The target was an addiction module toxin of the HicA family, from Chloroflexota.

Target sequence: MTQKMPSLKPSEIIRALEKAGYRVVRHTGSHAILWKEGITRPIPVPVHPGELKRDLLSKIFKEAGFTEDQFLLFL

Starting nanobody, numbered sequentially along the chain: QVQLVESGGGLVQAGGSLRLSCAASGSNFSKNTFGWYRQAPGKQRELVAAITSSGVTGYADSVKGRFTISRDNAKNTVYLQMNSLKPGDTAVYYCNLFQNEGGVPYTYWGQGTQVTVSS

Backbone model:
Amino acid sequence: MTQKMPSLKPSEIIRALEKAGYRVVRHTGSHAILWKEGITRPIPVPVHPGELKRDLLSKIFKEAGFTEDQFLLFL
Amino acid sequence: QVQLVESGGGLVQAGGSLRLSCAASGSNFSKNTFGWYRQAPGKQRELVAAITSSGVTGYADSVKGRFTISRDNAKNTVYLQMNSLKPGDTAVYYCNLFQNEGGVPYTYWGQGTQVTVSS
């Protein structure tokens, strides 16, 4: 199986993080703020129409504690 | 200093079961995502299963319904229960820990444990 990261909208990223135990705890401006027990810093996810830029997506799933191939398992 | 040590591999007949263990030391175990990877001869290492700090699991399609990843935070140990084993599951299995503390990503691997499934 070839592991390819699809283009993802903010809602799809939030859903994947929720599967990984995160929840949206608040919104601040244009961002959803996700948190789960055991982390020290919440993860901001921009909420806009359209897909996130790949560099930002990579920063988000790595901050959430995943390599790319691991993150794909939770999509 | 993080160390990962796999155990539980061996030779088993097709249809059999094995339970792999990965003992972790030197990490904040309860906050980390762990993965099991495998590498068969002549093939690339592939992700088999992952488990998040909150216990949510994910599996490669090739092992869904047959393999179960779990963790015991009190023992700092991650497990892979492998049921209904097939010859195609023959590989060296590696435990994986990814950390991104302070924005500096690190990936740690164990030494690997051989699983051989005979027909």
């Amino acid at each position: 199986m070839t592991q390819k990261m699809p283009s993802l909208k903010p809602s799809e990223i939030i859903r994947a993080l929720e599967k990984a135990g995160y929840r949206v705890v608040r919104h601040t401006g244009s961002h959803a703020i996700l948190w789960k027990e055991g982390i020290t810093r919440p993860i901001p996810v921009p909420v806009h129409p359209g897909e996130l830029k790949r560099d930002l997506l990579s920063k988000i799933f790595k901050e959430a504690g995943f390599t790319e191939d691991q993150f794909l398992l939770f999509l | 200093q993080v160390q990962l040590v796999e155990s539980g591999g061996g030779l088993v007949q097709a249809g059999g079961s094995l339970r792999l263990s990965c003992a972790a030391s030197g990490s904040n175990f309860s906050k980390n995502t762990f993965g099991w990877y495998r590498q068969a001869p002549g093939k690339q290492r592939e992700l088999v299963a992952a488990i998040t700090s909150s216990g949510v699991t994910g599996y490669a399609d090739s092992v869904k319904g047959r393999f179960t990843i779990s963790r015991d935070n009190a023992k700092n140990t991650v497990y892979l229960q492998m049921n209904s084993l097939k010859p195609g599951d023959t590989a060296v299995y590696y435990c994986n820990l990814f950390q991104n503390e302070g924005g500096v990503p690190y990936t740690y691997w164990g030494q690997g444990t051989q699983v051989t499934v005979s027909s």

All structures here were computed, and every effect on binding was a prediction rather than a measurement.

The first mutant put tryptophan in place of the binder's Ser54 and arginine in place of Thr57, both in CDR2. The predicted effect was negative. Trp54 kept serine's hydrogen bond to the target's Ala20 backbone and added packing against Tyr22 and Lys36, while Arg57, like threonine, only grazed the target's Phe74. Framework Gln44 also gained a hydrogen bond to the target's Thr2. These contacts did not explain the decline, and the starting design remained the parent sequence.

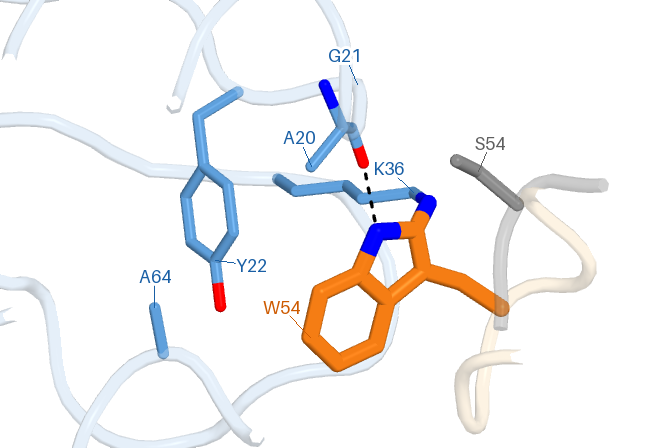
Tryptophan in place of Ser54 near the target's Ala20, Tyr22 and Lys36, with the old side chain gray, the new one orange and target residues blue. Only one of the repeated predictions is pictured each time, with dashes for its possible hydrogen bonds; the description keeps to bonds found in a majority of the models.

Serine in place of Lys31 and leucine in place of both Gly35 and Gly58 had a strongly negative predicted effect. No reliable complex emerged. Lys31 in CDR1 had rested against the target's Gly38, while the glycines lay beside its Gln70 and its Leu73 and Phe74, respectively. Glycine leaves room for a close approach, so leucine may have crowded these sites.

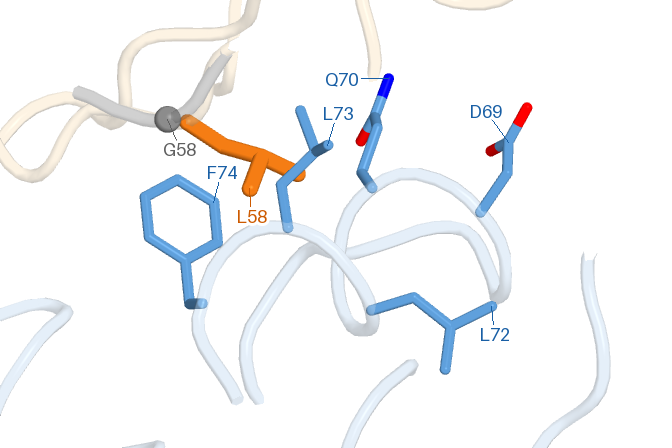
Leucine in place of Gly58, laid onto the earlier pose near the target's Leu73 and Phe74.

With serine in place of Asn96 and tyrosine in place of Asn100, both in CDR3, the predicted effect was positive. Ser96 gave up a hydrogen bond to the target's Gln70. Tyr100 lost asparagine's bond to the target's Lys62 backbone but packed against both Lys62 and Glu63, and the binder's Thr33 stopped packing on Phe66. An aromatic ring can cover the hydrocarbon stems of charged side chains, which may have outweighed the losses, although neither mutation was tested alone. This mutant became the parent sequence.

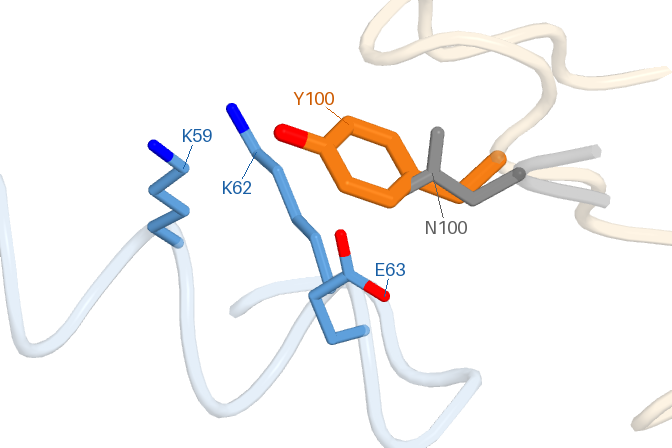
Tyrosine in place of Asn100, with the target's Lys59, Lys62 and Glu63.

Leucine in place of Thr33, valine in place of Thr52 and aspartate in place of Val56 gave a large negative predicted effect. The binder could no longer be placed with confidence. In the parent sequence, Thr33 had hydrogen-bonded to the target's Gly65 backbone, Thr52 had packed on Phe66 and Phe74, and Val56 on Lys19, Ala20 and Phe74. Losing a hydroxyl or pushing a charge against this largely nonpolar patch could each have been costly.

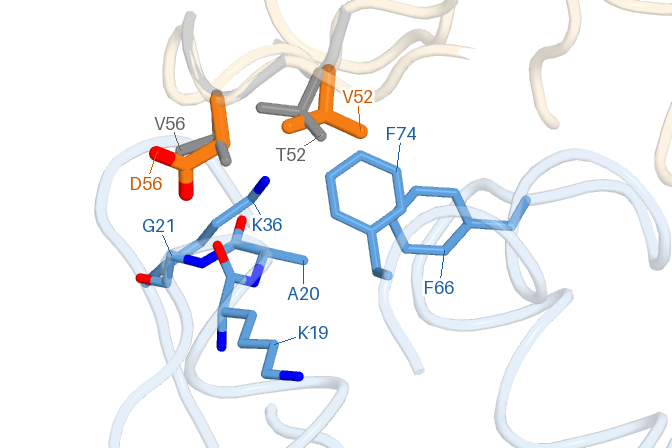
Valine in place of Thr52 and aspartate in place of Val56, laid onto the earlier pose by the target's Ala20, Phe66 and Phe74.

For aspartate in place of Thr57 with isoleucine in place of Phe98, the predicted effect was sharply negative. Position 57 still only brushed the target's Phe74. Phe98 in CDR3 had spanned the target's Lys62, Gly65, Phe66 and Thr67, whereas isoleucine packed on Thr67 alone. New hydrogen bonds from the binder's Ser54 and Tyr100 to the target backbone apparently could not make up for the missing flat ring.

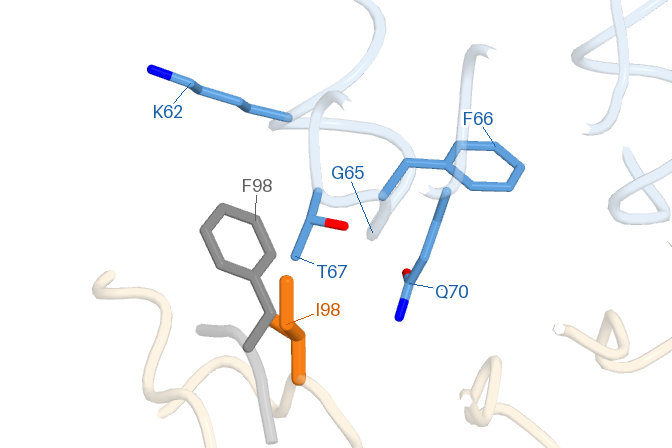
Isoleucine in place of Phe98, with the target's Lys62, Gly65, Phe66 and Thr67.

Another mutant combined tryptophan in place of Ser54, tyrosine in place of Gly58 and isoleucine in place of Tyr100. Its predicted effect was heavily negative, and it had no dependable binding pose. Trp54 had been compatible with a pose earlier, so suspicion fell more on added bulk beside the target's Leu73 and Phe74, or on removing the ring from its Lys62 and Glu63.

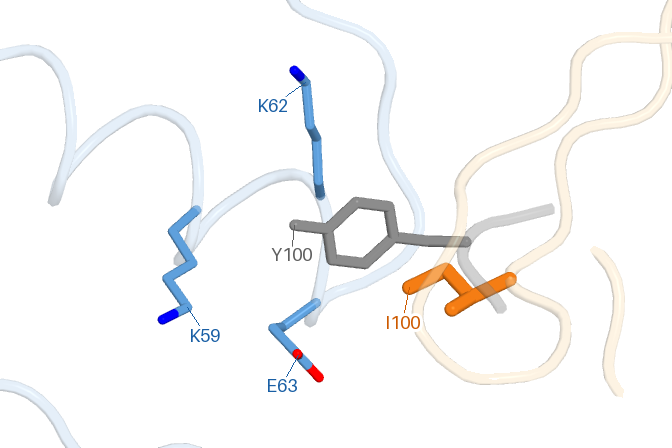
Isoleucine in place of Tyr100, laid onto the earlier pose beside the target's Lys62 and Glu63.

Lysine in place of Thr52 together with isoleucine in place of Ser54 was also strongly negative in the prediction. The position of the binder became uncertain. Ser54 had only skimmed the target's Ala20, Gly21 and Lys36, but Thr52 had sat against Phe66 and Phe74, where a long, charged side chain would probably be hard to accommodate.

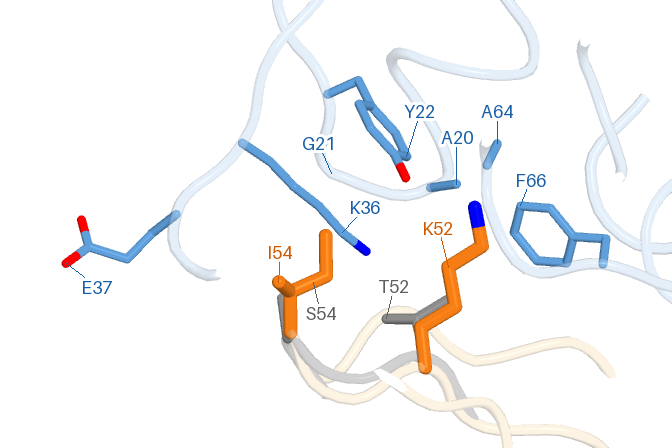
Lysine in place of Thr52 and isoleucine in place of Ser54, laid onto the earlier pose near the target's Ala20, Lys36 and Phe66.

Leucine in place of Lys31, on its own, had an essentially neutral predicted effect. Lysine had lightly touched the target's Gly38 and Thr40, and leucine packed on Gly38. This CDR1 position therefore seemed not to depend on its charge. The parent sequence kept lysine.

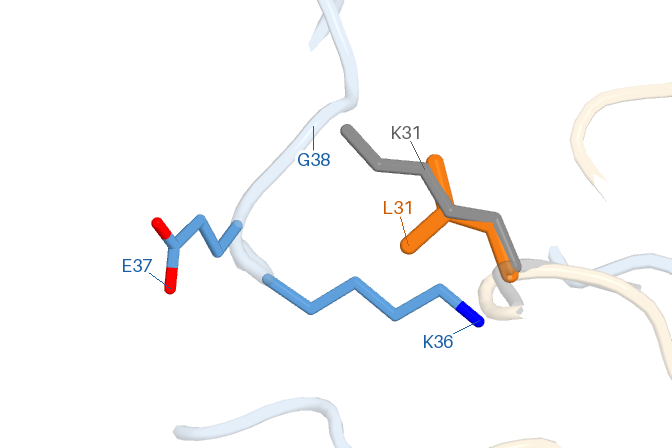
Leucine in place of Lys31 near the target's Lys36, Glu37 and Gly38, with the old binder laid onto the new pose.

The predicted effect of isoleucine in place of Val56 and leucine in place of Phe98 was negative. Ile56 met the same target residues as valine, while Leu98 held Lys62, Gly65 and Phe66 but lost Thr67. The binder's Thr33 regained packing on Phe66, and its Tyr37 formed a hydrogen bond to Thr67. Even so, an aliphatic side chain at 98 again appeared to cover the site less well than the ring.

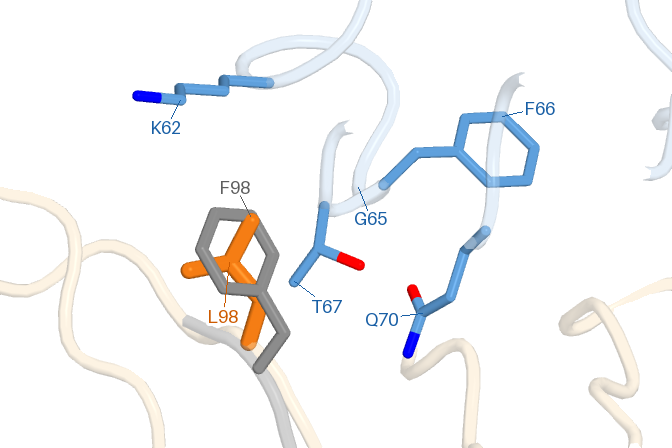
Leucine in place of Phe98, with the target's Lys62, Gly65, Phe66 and Thr67.

Leucine in place of Ser54, paired with methionine in place of Thr107 in CDR3, produced a large negative predicted effect. No convincing complex was found. Both original residues had made only glancing contacts, Ser54 around the target's Gly21 and Thr107 with its Thr67, so the contacts offered little explanation.

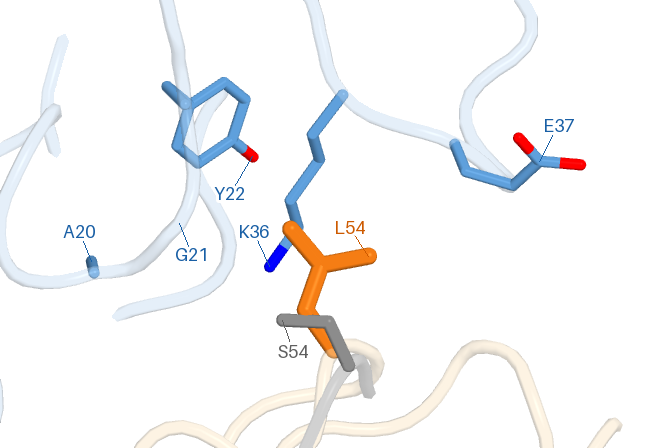
Leucine in place of Ser54, laid onto the earlier pose near the target's Ala20, Gly21 and Lys36.

With lysine in place of Thr33 and threonine in place of Ala50, the prediction turned steeply negative. A trustworthy pose was again missing. Lysine removed the hydroxyl at a position that had bonded to the target's Gly65 backbone, and threonine added a branch where Ala50 in CDR2 had packed on Gln70. Either site may have been too tight for a larger residue.

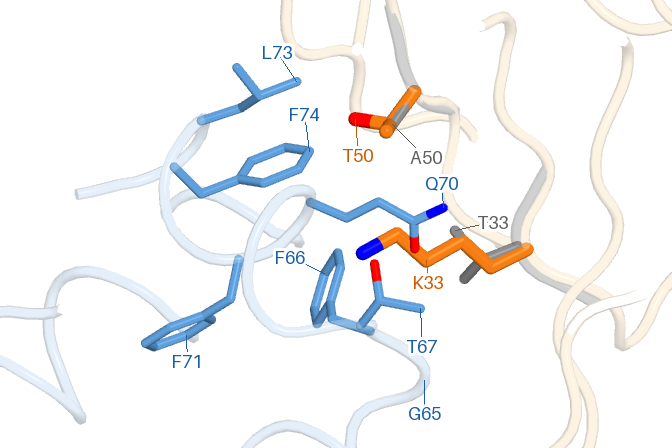
Lysine in place of Thr33 and threonine in place of Ala50, laid onto the earlier pose by the target's Gly65, Phe66 and Gln70.

Arginine in place of Ser54, asparagine in place of Thr57 and leucine in place of Phe98 together had a negative predicted effect. Arg54 packed on the target's Gly21, and Asn57 remained marginal. Leu98 covered only the target's Gly65 and Thr67. The binder's Thr33 and Tyr37 gained the same contacts as in the earlier Leu98 mutant, and reduced coverage at 98 was again a plausible cause.

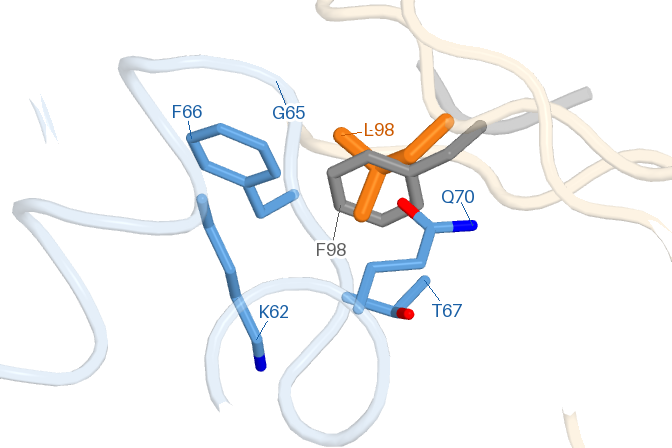
Leucine in place of Phe98, shown with the target's Lys62, Gly65, Thr67 and Gln70.

A negative predicted effect followed from three CDR3 mutations: tyrosine in place of Phe98, histidine in place of Tyr100 and valine in place of Thr107. Each new residue met the same target residues as its predecessor, but framework Tyr37 lost its hydrogen bond to the target's Gln70. The extra hydroxyl at 98 or the smaller ring at 100 may have altered the fit.

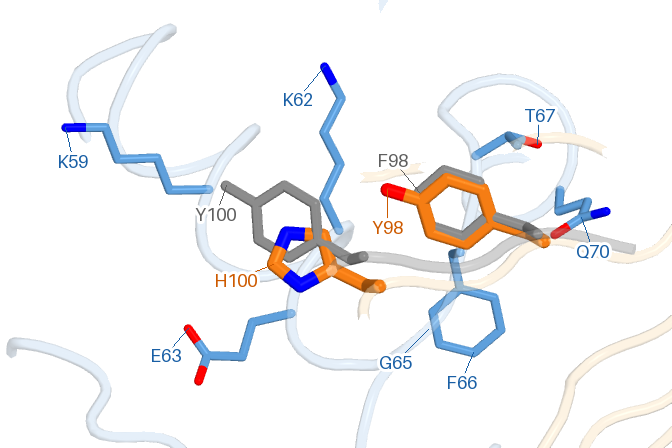
Tyrosine in place of Phe98 and histidine in place of Tyr100, with the target's Lys62, Glu63, Phe66 and Gln70.

Leucine in place of Gly35 and tyrosine in place of Ser53 were strongly negative in their predicted effect. The binder found no well-defined position. Both mutations enlarged small residues lying just within reach of the target, at its Gln70 and Lys36 respectively. Leu35 had now appeared in two mutants without a pose, consistent with crowding, though it was never tested alone.

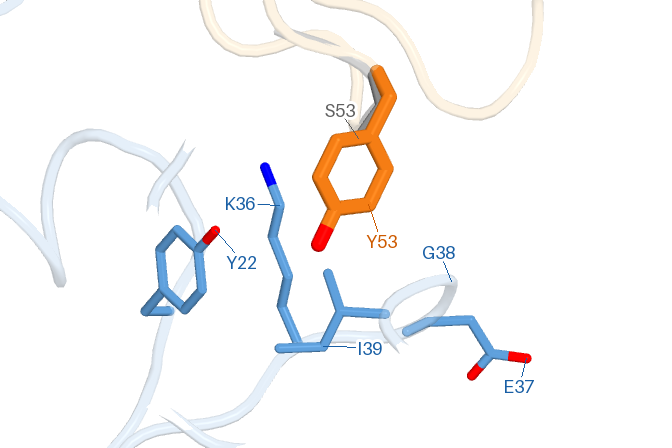
Tyrosine in place of Ser53, laid onto the earlier pose near the target's Lys36, Glu37 and Gly38.

When alanine stood in place of Ser53 and tyrosine in place of Phe98, the predicted effect was negative. Ala53 lost serine's light contact with the target's Lys36, and Tyr98 kept Gly65, Phe66 and Thr67 but no longer packed on Lys62. Both Tyr98 mutants had thus fallen short, hinting that this site preferred an unsubstituted ring.

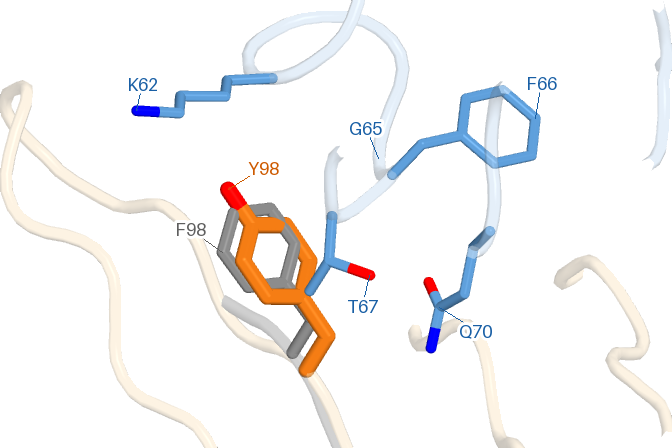
Tyrosine in place of Phe98, with the target's Lys62, Gly65, Phe66 and Thr67.

Glutamate in place of Asn32, valine in place of Ser54 and serine in place of Pro105 had a positive predicted effect. Position 32 in CDR1 made no lasting contact before or after, and Val54, like serine, skimmed the target's Ala20, Gly21 and Lys36. Ser105 in CDR3 just reached the target's Lys62, and the binder's Thr33 packed on Phe66 again. The loops may have settled more favorably, but no single mutation could be credited. All three entered the parent sequence.

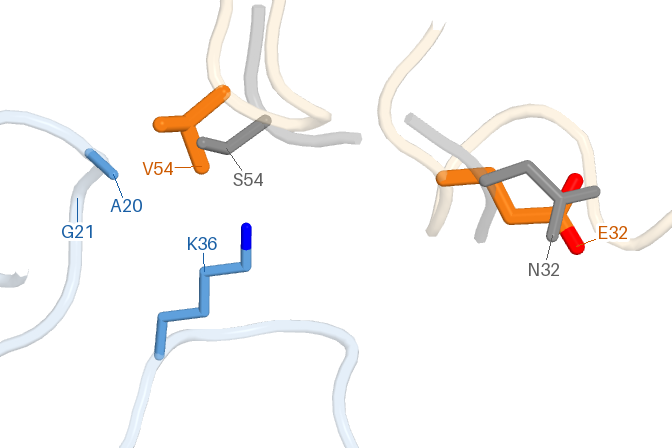
Valine in place of Ser54 and glutamate in place of Asn32, with the target's Ala20, Gly21 and Lys36.

For arginine in place of Ser53 and tryptophan in place of Phe98, the predicted effect was negative and large. Ser53 had hydrogen-bonded to the target's Lys36, whereas arginine bonded to the Glu63 backbone. Trp98 kept phenylalanine's partners, but the binder's Tyr37 lost its bond to Gln70, Thr52 left Ala20, and Thr33 traded Phe66 packing for a bond to the Gly65 backbone. The added bulk seemed to have shifted the interface.

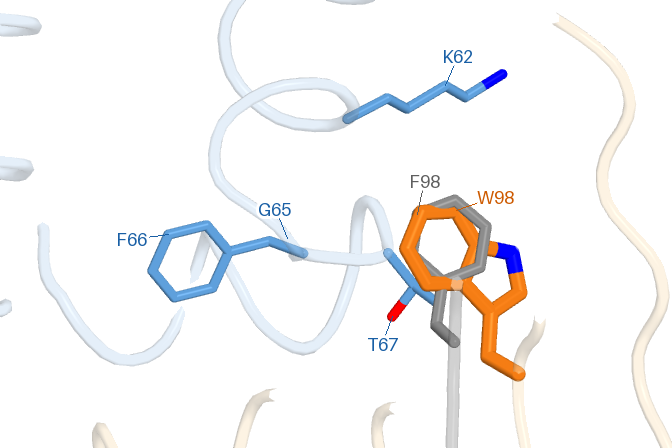
Tryptophan in place of Phe98, with the target's Lys62, Gly65, Phe66 and Thr67.

Arginine in place of Tyr100, as a single mutation, gave a negative predicted effect. It still packed on the target's Lys62 and Glu63 and even formed a salt bridge with Glu63, while the binder's Thr33 lost its packing on Phe66. An exposed salt bridge competes with water, and this one lay next to a positive lysine, which may explain why the ring did better.

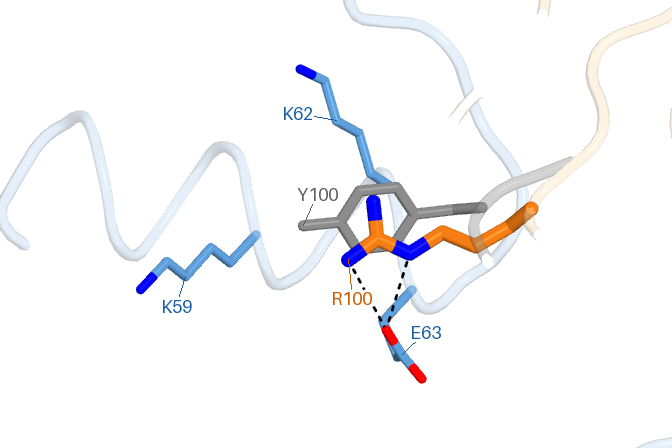
Arginine in place of Tyr100, with the target's Lys59, Lys62 and Glu63.

The predicted effect of glutamate in place of Thr57, also alone, was positive. Both residues only grazed the target's Phe74, so direct contacts did not account for the gain. Longer-range electrostatics was one possibility, although the earlier mutant with Asp57, which also carried Ile98, had fared poorly. Glu57 was carried forward.

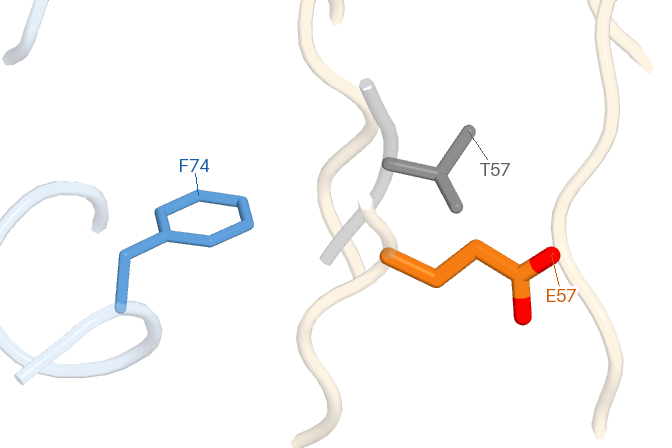
Glutamate in place of Thr57, near the target's Phe74.

That mutant was the best design overall, with a confidently modelled interface and predicted binding far better than at the start. It carried the mutations to Glu32, Val54, Glu57, Ser96, Tyr100 and Ser105.

Final sequence: QVQLVESGGGLVQAGGSLRLSCAASGSNFSKETFGWYRQAPGKQRELVAAITSVGVEGYADSVKGRFTISRDNAKNTVYLQMNSLKPGDTAVYYCSLFQYEGGVSYTYWGQGTQVTVSS

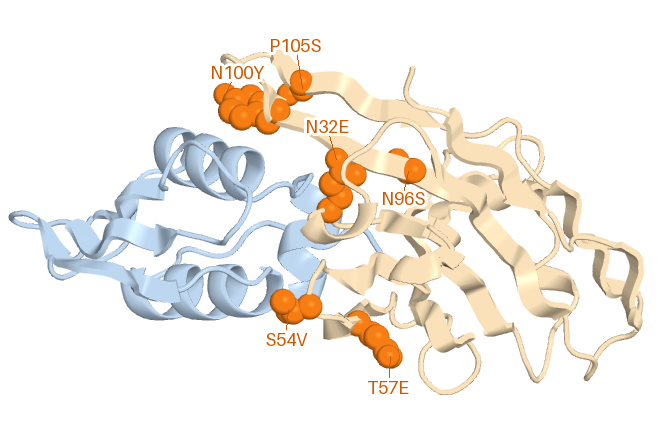
The whole final complex, with the target pale blue, the binder pale orange and side chains that differ from the start as orange spheres.

Taken together, the predictions favored two aromatic residues in the binder's CDR3: phenylalanine at 98 across the target's Lys62, Gly65, Phe66 and Thr67, and tyrosine at 100 against Lys62 and Glu63. They favored compact side chains at the binder's Thr33, Ala50, Thr52 and Val56 around the target's Phe66 and Phe74. At the edge, the binder's Ser53 hydrogen-bonded to the target's Lys36 and Ala20 backbone, and Val54 packed on Gly21. Framework Tyr37 and Leu47, never mutated, supplied hydrogen bonds and packing along the target's Asp69, Gln70 and Leu73. Glutamate was favored at binder position 57, and position 31 accepted lysine or leucine.

The predictions argued against arginine at binder position 100 and, with less certainty because these mutations came in combinations, against replacing Phe98, enlarging Gly35, Ala50, Ser53 or Gly58, or putting bulk or charge at 33, 52 or 56. Overall they favored small residues where the two proteins came closest, with flat rings reserved for the surface around the target's Lys62.